Q: What surface of the target does this antibody Fv cover?

A: It covers a patch of helices and loops on a TIGR02647 family protein from Gammaproteobacteria, including a helical face rich in acidic side chains. Every structure and binding outcome here is computed rather than measured.

Q: The target sequence is: MPYHDNVVDELNLLVKFNLRSMQEGIKVHHDAEISLVEAAERLHSKGMITQIDGGYLTDRGVETAEKAHALVAALEVKMY

The starting Fv is: VH: QVQLVQSGAEVKKPGSSVKVSCKASGGTSNYYPIKWVRQAPGQGLEWMGGILPNNGVADYNQRFKGRVTITADESTSTAYMELSSLRSEDTAVYYCARKDYSRSQPIGLAYWGQGTLVTVSS VL: DIVMTQTPLSLSVTPGQPASISCRSSQSLLSETGFNYLHWYLQKPGQSPQLLIYFASNRFSGVPDRFSGSGSGTDFTLKISRVEAEDVGVYYCMQSRRLPYTFGQGTKLEIK

The two are predicted to dock like this:
Amino acid sequence: MPYHDNVVDELNLLVKFNLRSMQEGIKVHHDAEISLVEAAERLHSKGMITQIDGGYLTDRGVETAEKAHALVAALEVKMY
Amino acid sequence: QVQLVQSGAEVKKPGSSVKVSCKASGGTSNYYPIKWVRQAPGQGLEWMGGILPNNGVADYNQRFKGRVTITADESTSTAYMELSSLRSEDTAVYYCARKDYSRSQPIGLAYWGQGTLVTVSS
Amino acid sequence: DIVMTQTPLSLSVTPGQPASISCRSSQSLLSETGFNYLHWYLQKPGQSPQLLIYFASNRFSGVPDRFSGSGSGTDFTLKISRVEAEDVGVYYCMQSRRLPYTFGQGTKLEIK
């Protein structure tokens, strides 16, 4: 199973960064849903974001987030 | 605002190692990624790698695989680049550099250290 | 690795005249979100590189408006509308689209 719940949560957070980080960084509030708080911590430990609760995407983070955006865009193409 | 101050010039023998330091000061955040770039005499610029200081995760240019170790001490806002098994071709100025992390997209490399000359000779 | 190719490698300019430097990349530097991850640096004699232009066309703080950048995708240009004596040095383009970062070979600008 390549898309475990943790990976999905991390991908969802990365996509939010890219959509928003074109202008500013992101902060995951300490009182946000626990799965989101933990996803941010895992992304930080993997070197994807600059702070344990968000901040900016690193070089590694930008590359990964752009791949995630591209995948989502391909899967959301409308079929007639 | 952001200042990157590097350790002084070094003269090394072939086969030894060198460790260059880069202390970040000023600005609103001292914990953002630090990158290392070198320049051999009369040559262009070559990116060596970088580190996220607050968790120690580093990225390396594969051209230096096995010879470069990049570390950081978050408590002193200092990053380190160690190059082992030195050869004469490693004679270069070694720079640390950082992006600008303002409210806009991170920019750069916007801030550069003064450079550290490492000379490898017998 | 993305190969960055600069032309010319050397440029000799009469003060007050324009200068133009080309940079081409082996892969597109334009992201899906619309940024060209191409930056221009000047290294004056005996100094560290200094950032001039970021994301292809944006002047960094303190850079005179005689410097301009243009281009997208794989072809980029740095222009100096009127070269001054202080502009002497080596100009580099750099891509930050993919690790490792890679630089062009440099363009040495001299005054005639």

With each chain numbered sequentially, where do they meet?

A: Heavy CDR-H2 lies against target H44, G47 and T50, while CDR-H3 reaches target M22 and Y56. Heavy K35 and K99 form salt bridges with target D59, heavy D59 pairs with target R60, and light CDR-L3 meets target D59, E63 and E66.

Q: True or false: heavy N55Y/light E32N binds less tightly than the start.

A: True, predicted binding is far weaker. Heavy N55 rests against target H44 and hydrogen-bonds to its backbone, while light E32 only grazes target E66. The variant cannot be placed reliably, and neither edit can be blamed alone. The start remains the working design.

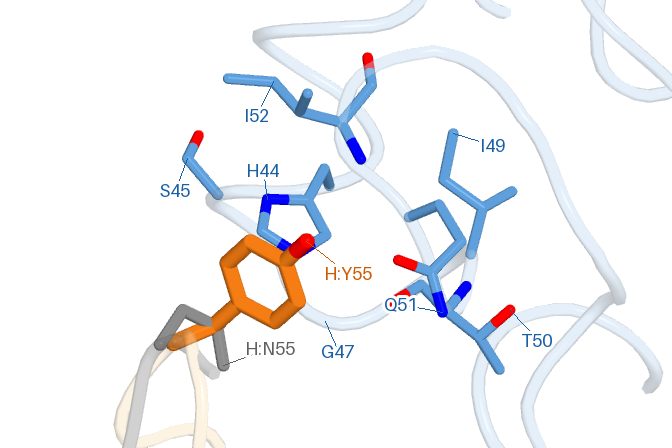
Heavy N55Y is overlaid on the earlier pose near target H44 and S45, with the old side chain gray, the new one orange and target residues blue. In every panel, a dashed line is a polar contact in that particular model; only those that persist from model to model count as bonds in the text.

Q: Does heavy R103Y strengthen the hold on the target?

A: No, modelled binding stays roughly level. The CDR-H3 arginine skims target Q23 and Y56, whereas tyrosine settles against target M22 and Q23. That closer contact brings no clear benefit, so arginine stays.

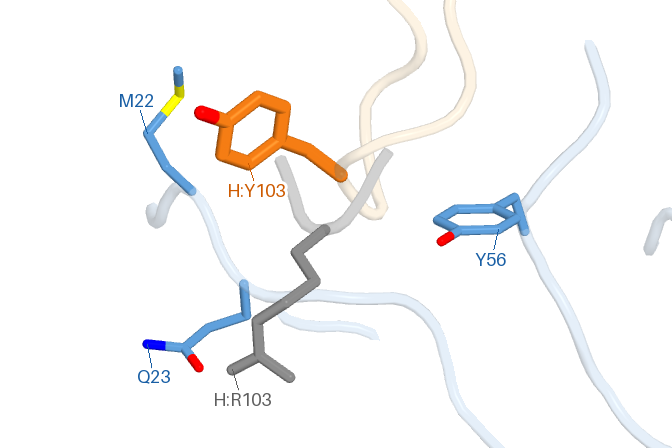
Heavy R103Y appears near target M22, Q23 and Y56, with the old binder overlaid on the new pose.

Q: Will the target be bound less tightly after heavy L52F?

A: Yes, far less tightly in the prediction. Leucine sits against target T50, and the phenylalanine variant has no dependable pose. A rigid ring may be too bulky here.

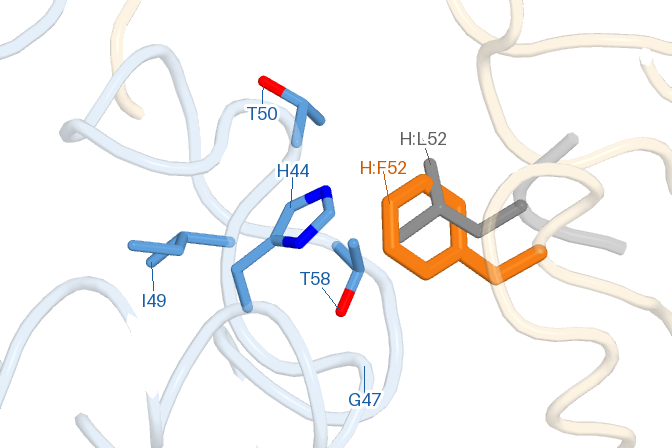
Heavy L52F is shown near target G47, T50 and T58.

Q: Light L99Y/Y101V would impair recognition. True?

A: True, predicted recognition suffers. Both original residues touch target D59, and light Y101 hydrogen-bonds to it. Valine's side chain cannot make that bond, but the pose is uncertain and either edit could be responsible.

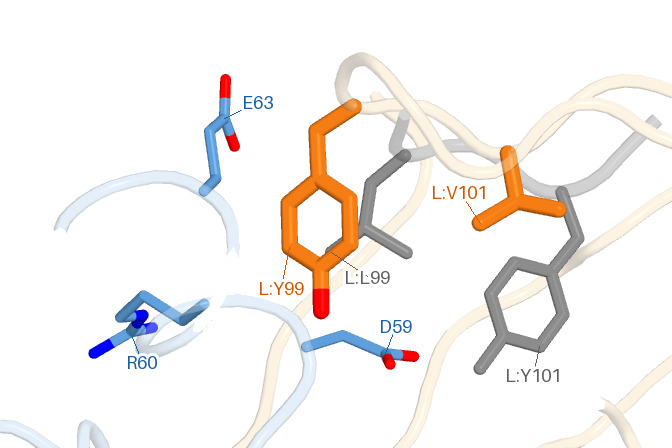
Light L99Y/Y101V is shown beside target D59, R60 and E63.

Q: Say what heavy Y101M does to the interaction.

A: It loosens the modelled interaction. Tyrosine lies against target Y56, whereas methionine finds no lasting contact. Light F55 gains contact with target M22, which apparently cannot replace the aromatic pairing.

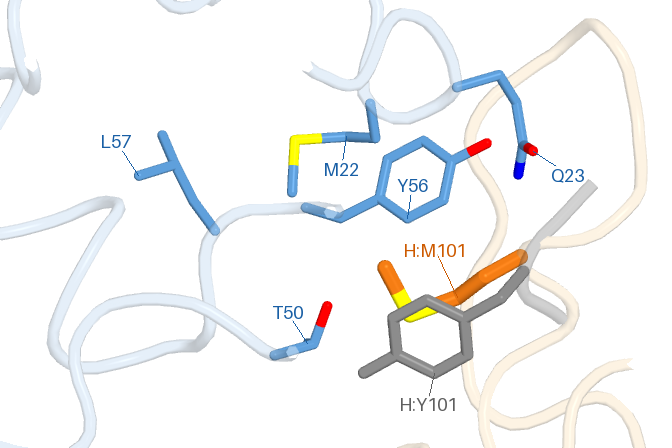
Heavy Y101M is shown near target M22, T50 and Y56.

Q: True or false: heavy S102M/light T33E binds less tightly than the working design.

A: True, computed binding drops sharply. Heavy S102 has no stable target contact, and light T33 brushes target E66. A glutamate there might repel that acid, but the edits come together and give no trustworthy pose.

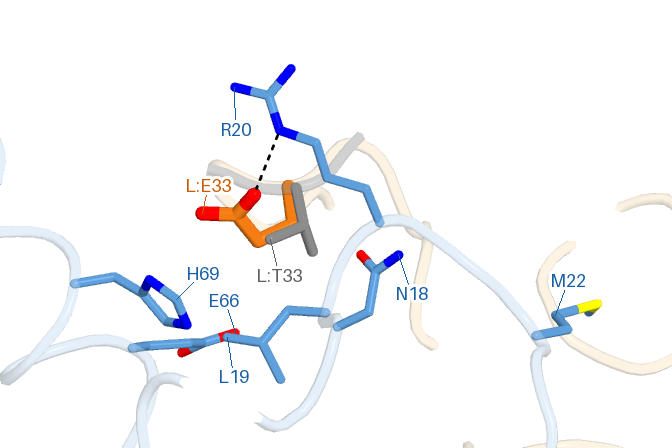
Light T33E is shown near target M22, E66 and H69.

Q: Does light R98K strengthen the hold?

A: Yes, predicted binding strengthens, and the edit enters the working design. Arginine lies against target E63 and forms a salt bridge with target E66, while lysine only skims E63. Light R97 also loses its bridge to E66, but light S31 and T33 now engage that acid. The gain may come from this handover to CDR-L1.

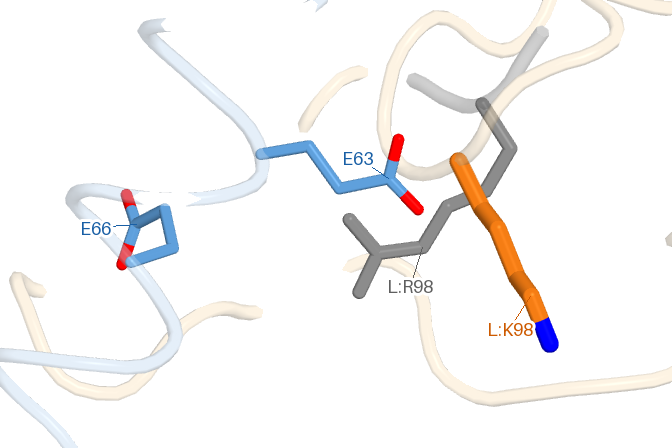
Light R98K is shown beside target E63 and E66.

Q: Will the target be bound less tightly after light R97D?

A: Yes, less tightly by prediction. Arginine now only grazes target E63 and E66, and aspartate grazes E63 alone. Charge acts at a distance, so an acid probably suits this area poorly. Heavy Y101 also loses a backbone hydrogen bond to target Y56.

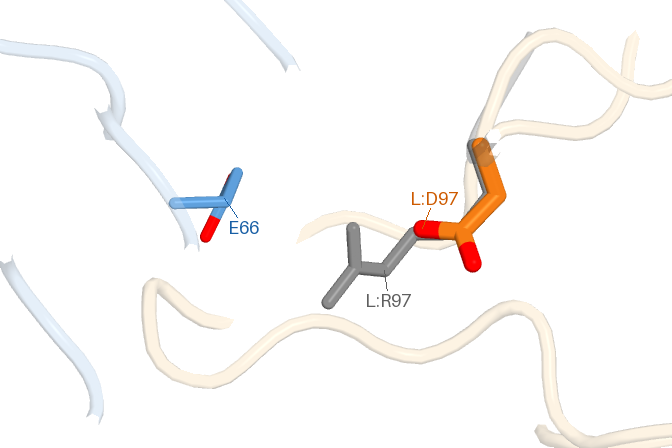
Light R97D is shown with target E66.

Q: Light Y37P would impair recognition. True?

A: True, modelled recognition is impaired. This CDR-L1 tyrosine presses against target V62 and E66 and hydrogen-bonds to the latter. Proline keeps none of this, and light S31 and T33 lose their packing against E66 too.

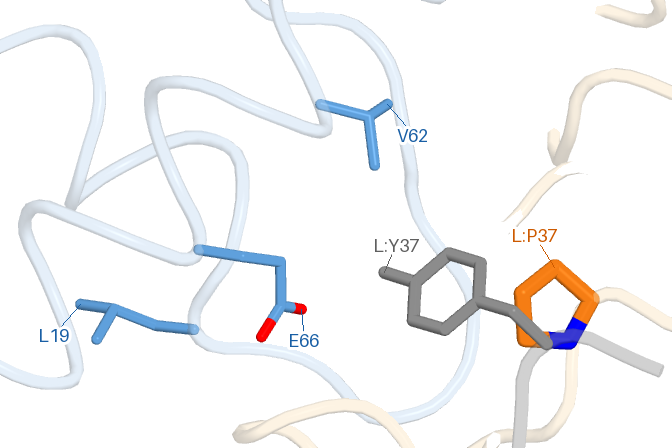
Light Y37P is shown near target L19, V62 and E66.

Q: Say what heavy L52I/light K98R does to the interaction.

A: It loosens the predicted interaction. Isoleucine touches target G47 and T58 instead of T50. At target E66, the light R97 salt bridge returns and light S31 lets go. Because light K98R undoes a favorable edit, the isoleucine need not be at fault.

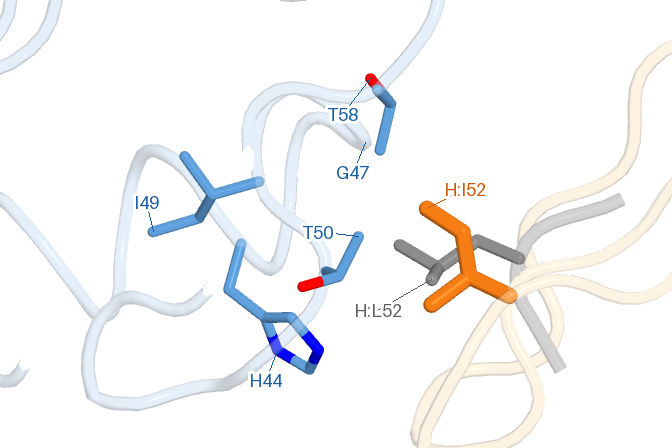
Heavy L52I is shown near target G47, T50 and T58.

Q: True or false: heavy N54T binds less tightly than the working design.

A: False; computed binding is roughly equal. Threonine preserves both hydrogen bonds, to target H44 and the target T50 backbone, which may matter more than the packing it loses against H44. Asparagine stays.

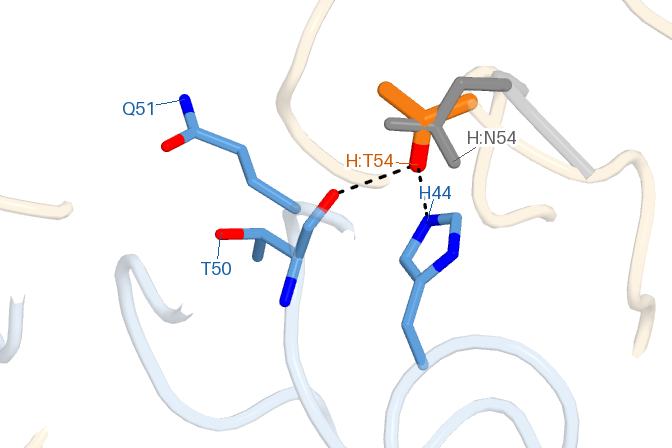
Heavy N54T is shown beside target H44, T50 and Q51.

Q: Does heavy K35E strengthen the hold?

A: No, predicted binding gets much weaker. This CDR-H1 lysine forms a salt bridge with target D59. Glutamate would presumably turn attraction into repulsion, though there is no reliable pose to show it.

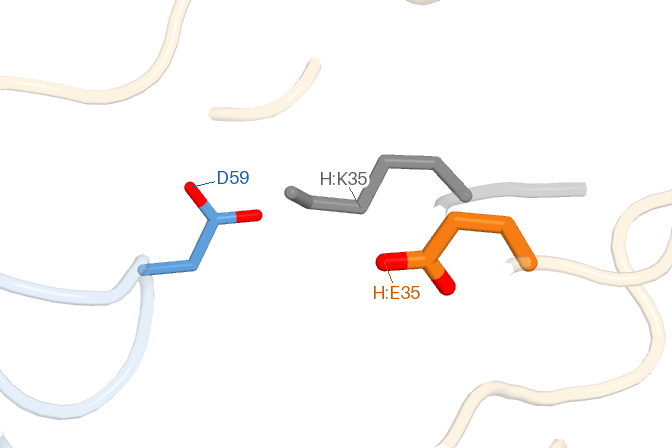
Heavy K35E is shown with target D59.

Q: Will the target be bound less tightly after heavy N55S/K99H?

A: No, about equally tightly in the model. Serine still touches target H44 but drops the backbone hydrogen bond, histidine gives up the bridge to target D59, and packing around target T50 rearranges. The contacts do not explain why these losses cost so little. Neither edit is kept.

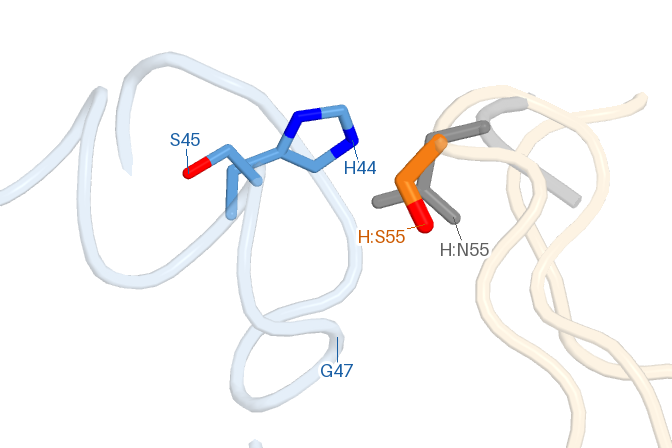
Heavy N55S is shown near target H44, S45 and G47.

Q: Light L99P would impair recognition. True?

A: Not true; predicted recognition stays steady. Contact shifts from target D59 to E63, and light Y101 loses its hydrogen bond to that D59. New packing of heavy P106 against target V62 may compensate. Leucine stays.

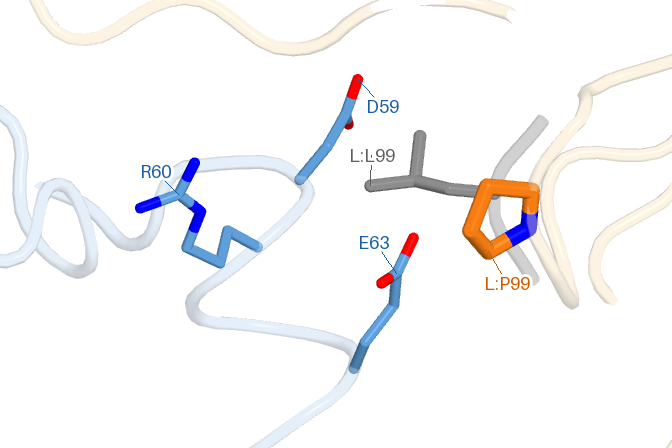
Light L99P is shown beside target D59, R60 and E63.

Q: Say what heavy N55H/D59W does to the interaction.

A: It greatly loosens the computed interaction. Histidine touches target H44 and S45 without asparagine's hydrogen bond. Tryptophan covers target D59 and R60 and hydrogen-bonds to the former, but the salt bridge to R60 is gone. Added bulk seems a poor trade for those polar links, though neither edit is isolated.

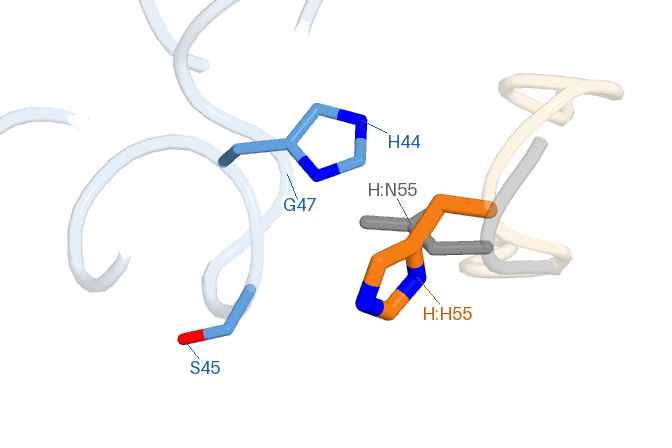
Heavy N55H is shown near target H44, S45 and G47.

Q: True or false: light Y101K binds less tightly than the working design.

A: False; it is predicted to bind more tightly, and the edit is carried forward. Lysine still lies against target D59 but replaces tyrosine's hydrogen bond with a salt bridge, suggesting that this acid welcomes more positive charge. Light E32 also gains contacts with target E66 and H69.

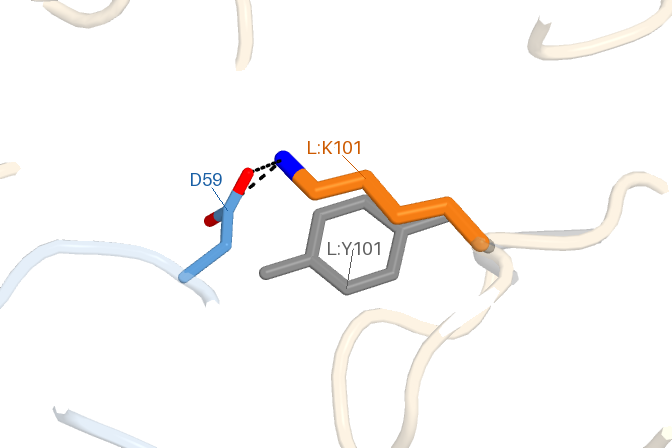
Light Y101K is shown with target D59.

Q: Does heavy Y31N/S104G strengthen the hold?

A: Yes, modelled binding strengthens, and both edits join the working design. Heavy Y31 has no lasting contact, and asparagine just reaches target Q51. Serine skims target S21, M22, Q23 and Y56, whereas glycine makes a backbone-to-backbone hydrogen bond with target G25. Heavy Q105 and light F35 gain packing on that target loop, while light S31 and T33 lose hydrogen bonds to target E66. Glycine's flexibility may allow a closer fit, but the credit belongs to the pair.

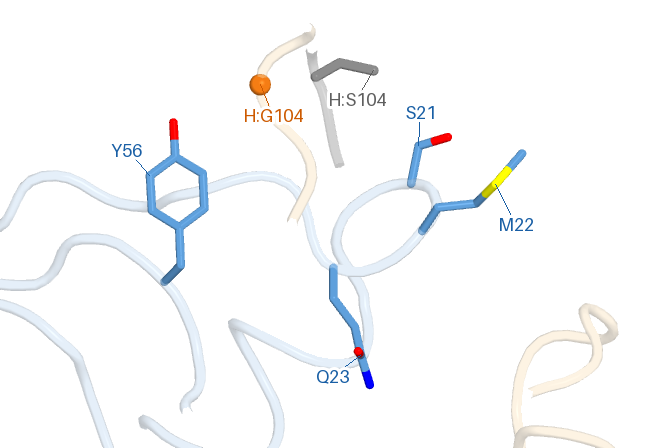
Heavy S104G is shown near target S21, M22, Q23 and Y56.

Q: Will the target be bound less tightly after heavy D59E/light L99H?

A: Yes, predicted binding is weaker. The longer glutamate loses the bridge to target R60 and sits near the like charge of target D59. Histidine keeps the backbone hydrogen bond to target E63 but loses leucine's packing against target D59 and R60. Either change could contribute.

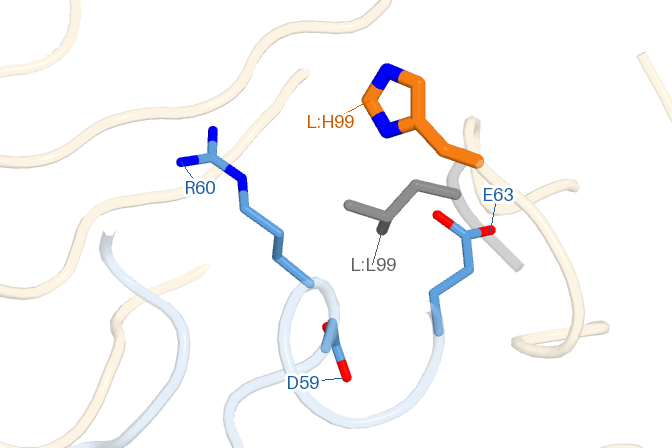
Light L99H is shown beside target D59, R60 and E63.

Q: Which design ranks best overall?

A: The one with heavy Y31N/S104G and light R98K/Y101K. Its predicted binding is far better than the start's, and its interface is modelled with confidence.

Its sequence is: VH: QVQLVQSGAEVKKPGSSVKVSCKASGGTSNNYPIKWVRQAPGQGLEWMGGILPNNGVADYNQRFKGRVTITADESTSTAYMELSSLRSEDTAVYYCARKDYSRGQPIGLAYWGQGTLVTVSS VL: DIVMTQTPLSLSVTPGQPASISCRSSQSLLSETGFNYLHWYLQKPGQSPQLLIYFASNRFSGVPDRFSGSGSGTDFTLKISRVEAEDVGVYYCMQSRKLPKTFGQGTKLEIK

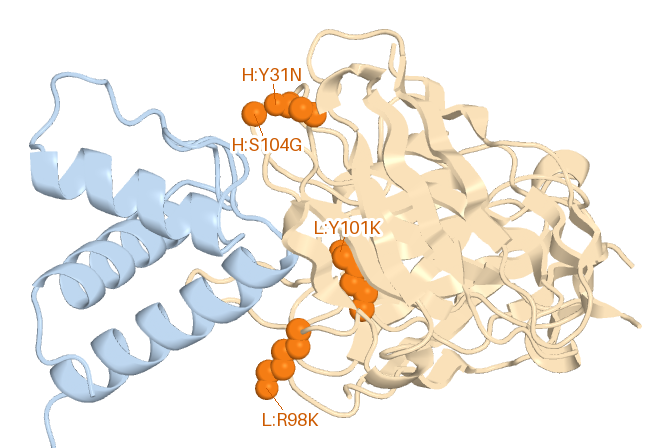
The whole complex shows the target in pale blue and the binder in pale orange, with side chains that differ from the start as orange spheres.

Q: What does this target want from a binder?

A: The predictions favor lysines around target D59, at heavy 35 and light 101, while heavy K99 seems more dispensable. Next door, target R60 appears best served by a short aspartate at heavy 59. Near target E63 and E66, they favor tyrosine at light 37, arginine over aspartate at light 97, and lysine over arginine at light 98.

Elsewhere they favor leucine at heavy 52 against target T50, small polar side chains at heavy 54 and 55 beside target H44, and an aromatic ring at heavy 101 against target Y56. Glycine at heavy 104, beside target G25, is favored together with asparagine at heavy 31. They argue against new acids facing the acidic helix, bulky rings at the CDR-H2 positions tried, and removing the tyrosines at heavy 101 or light 37.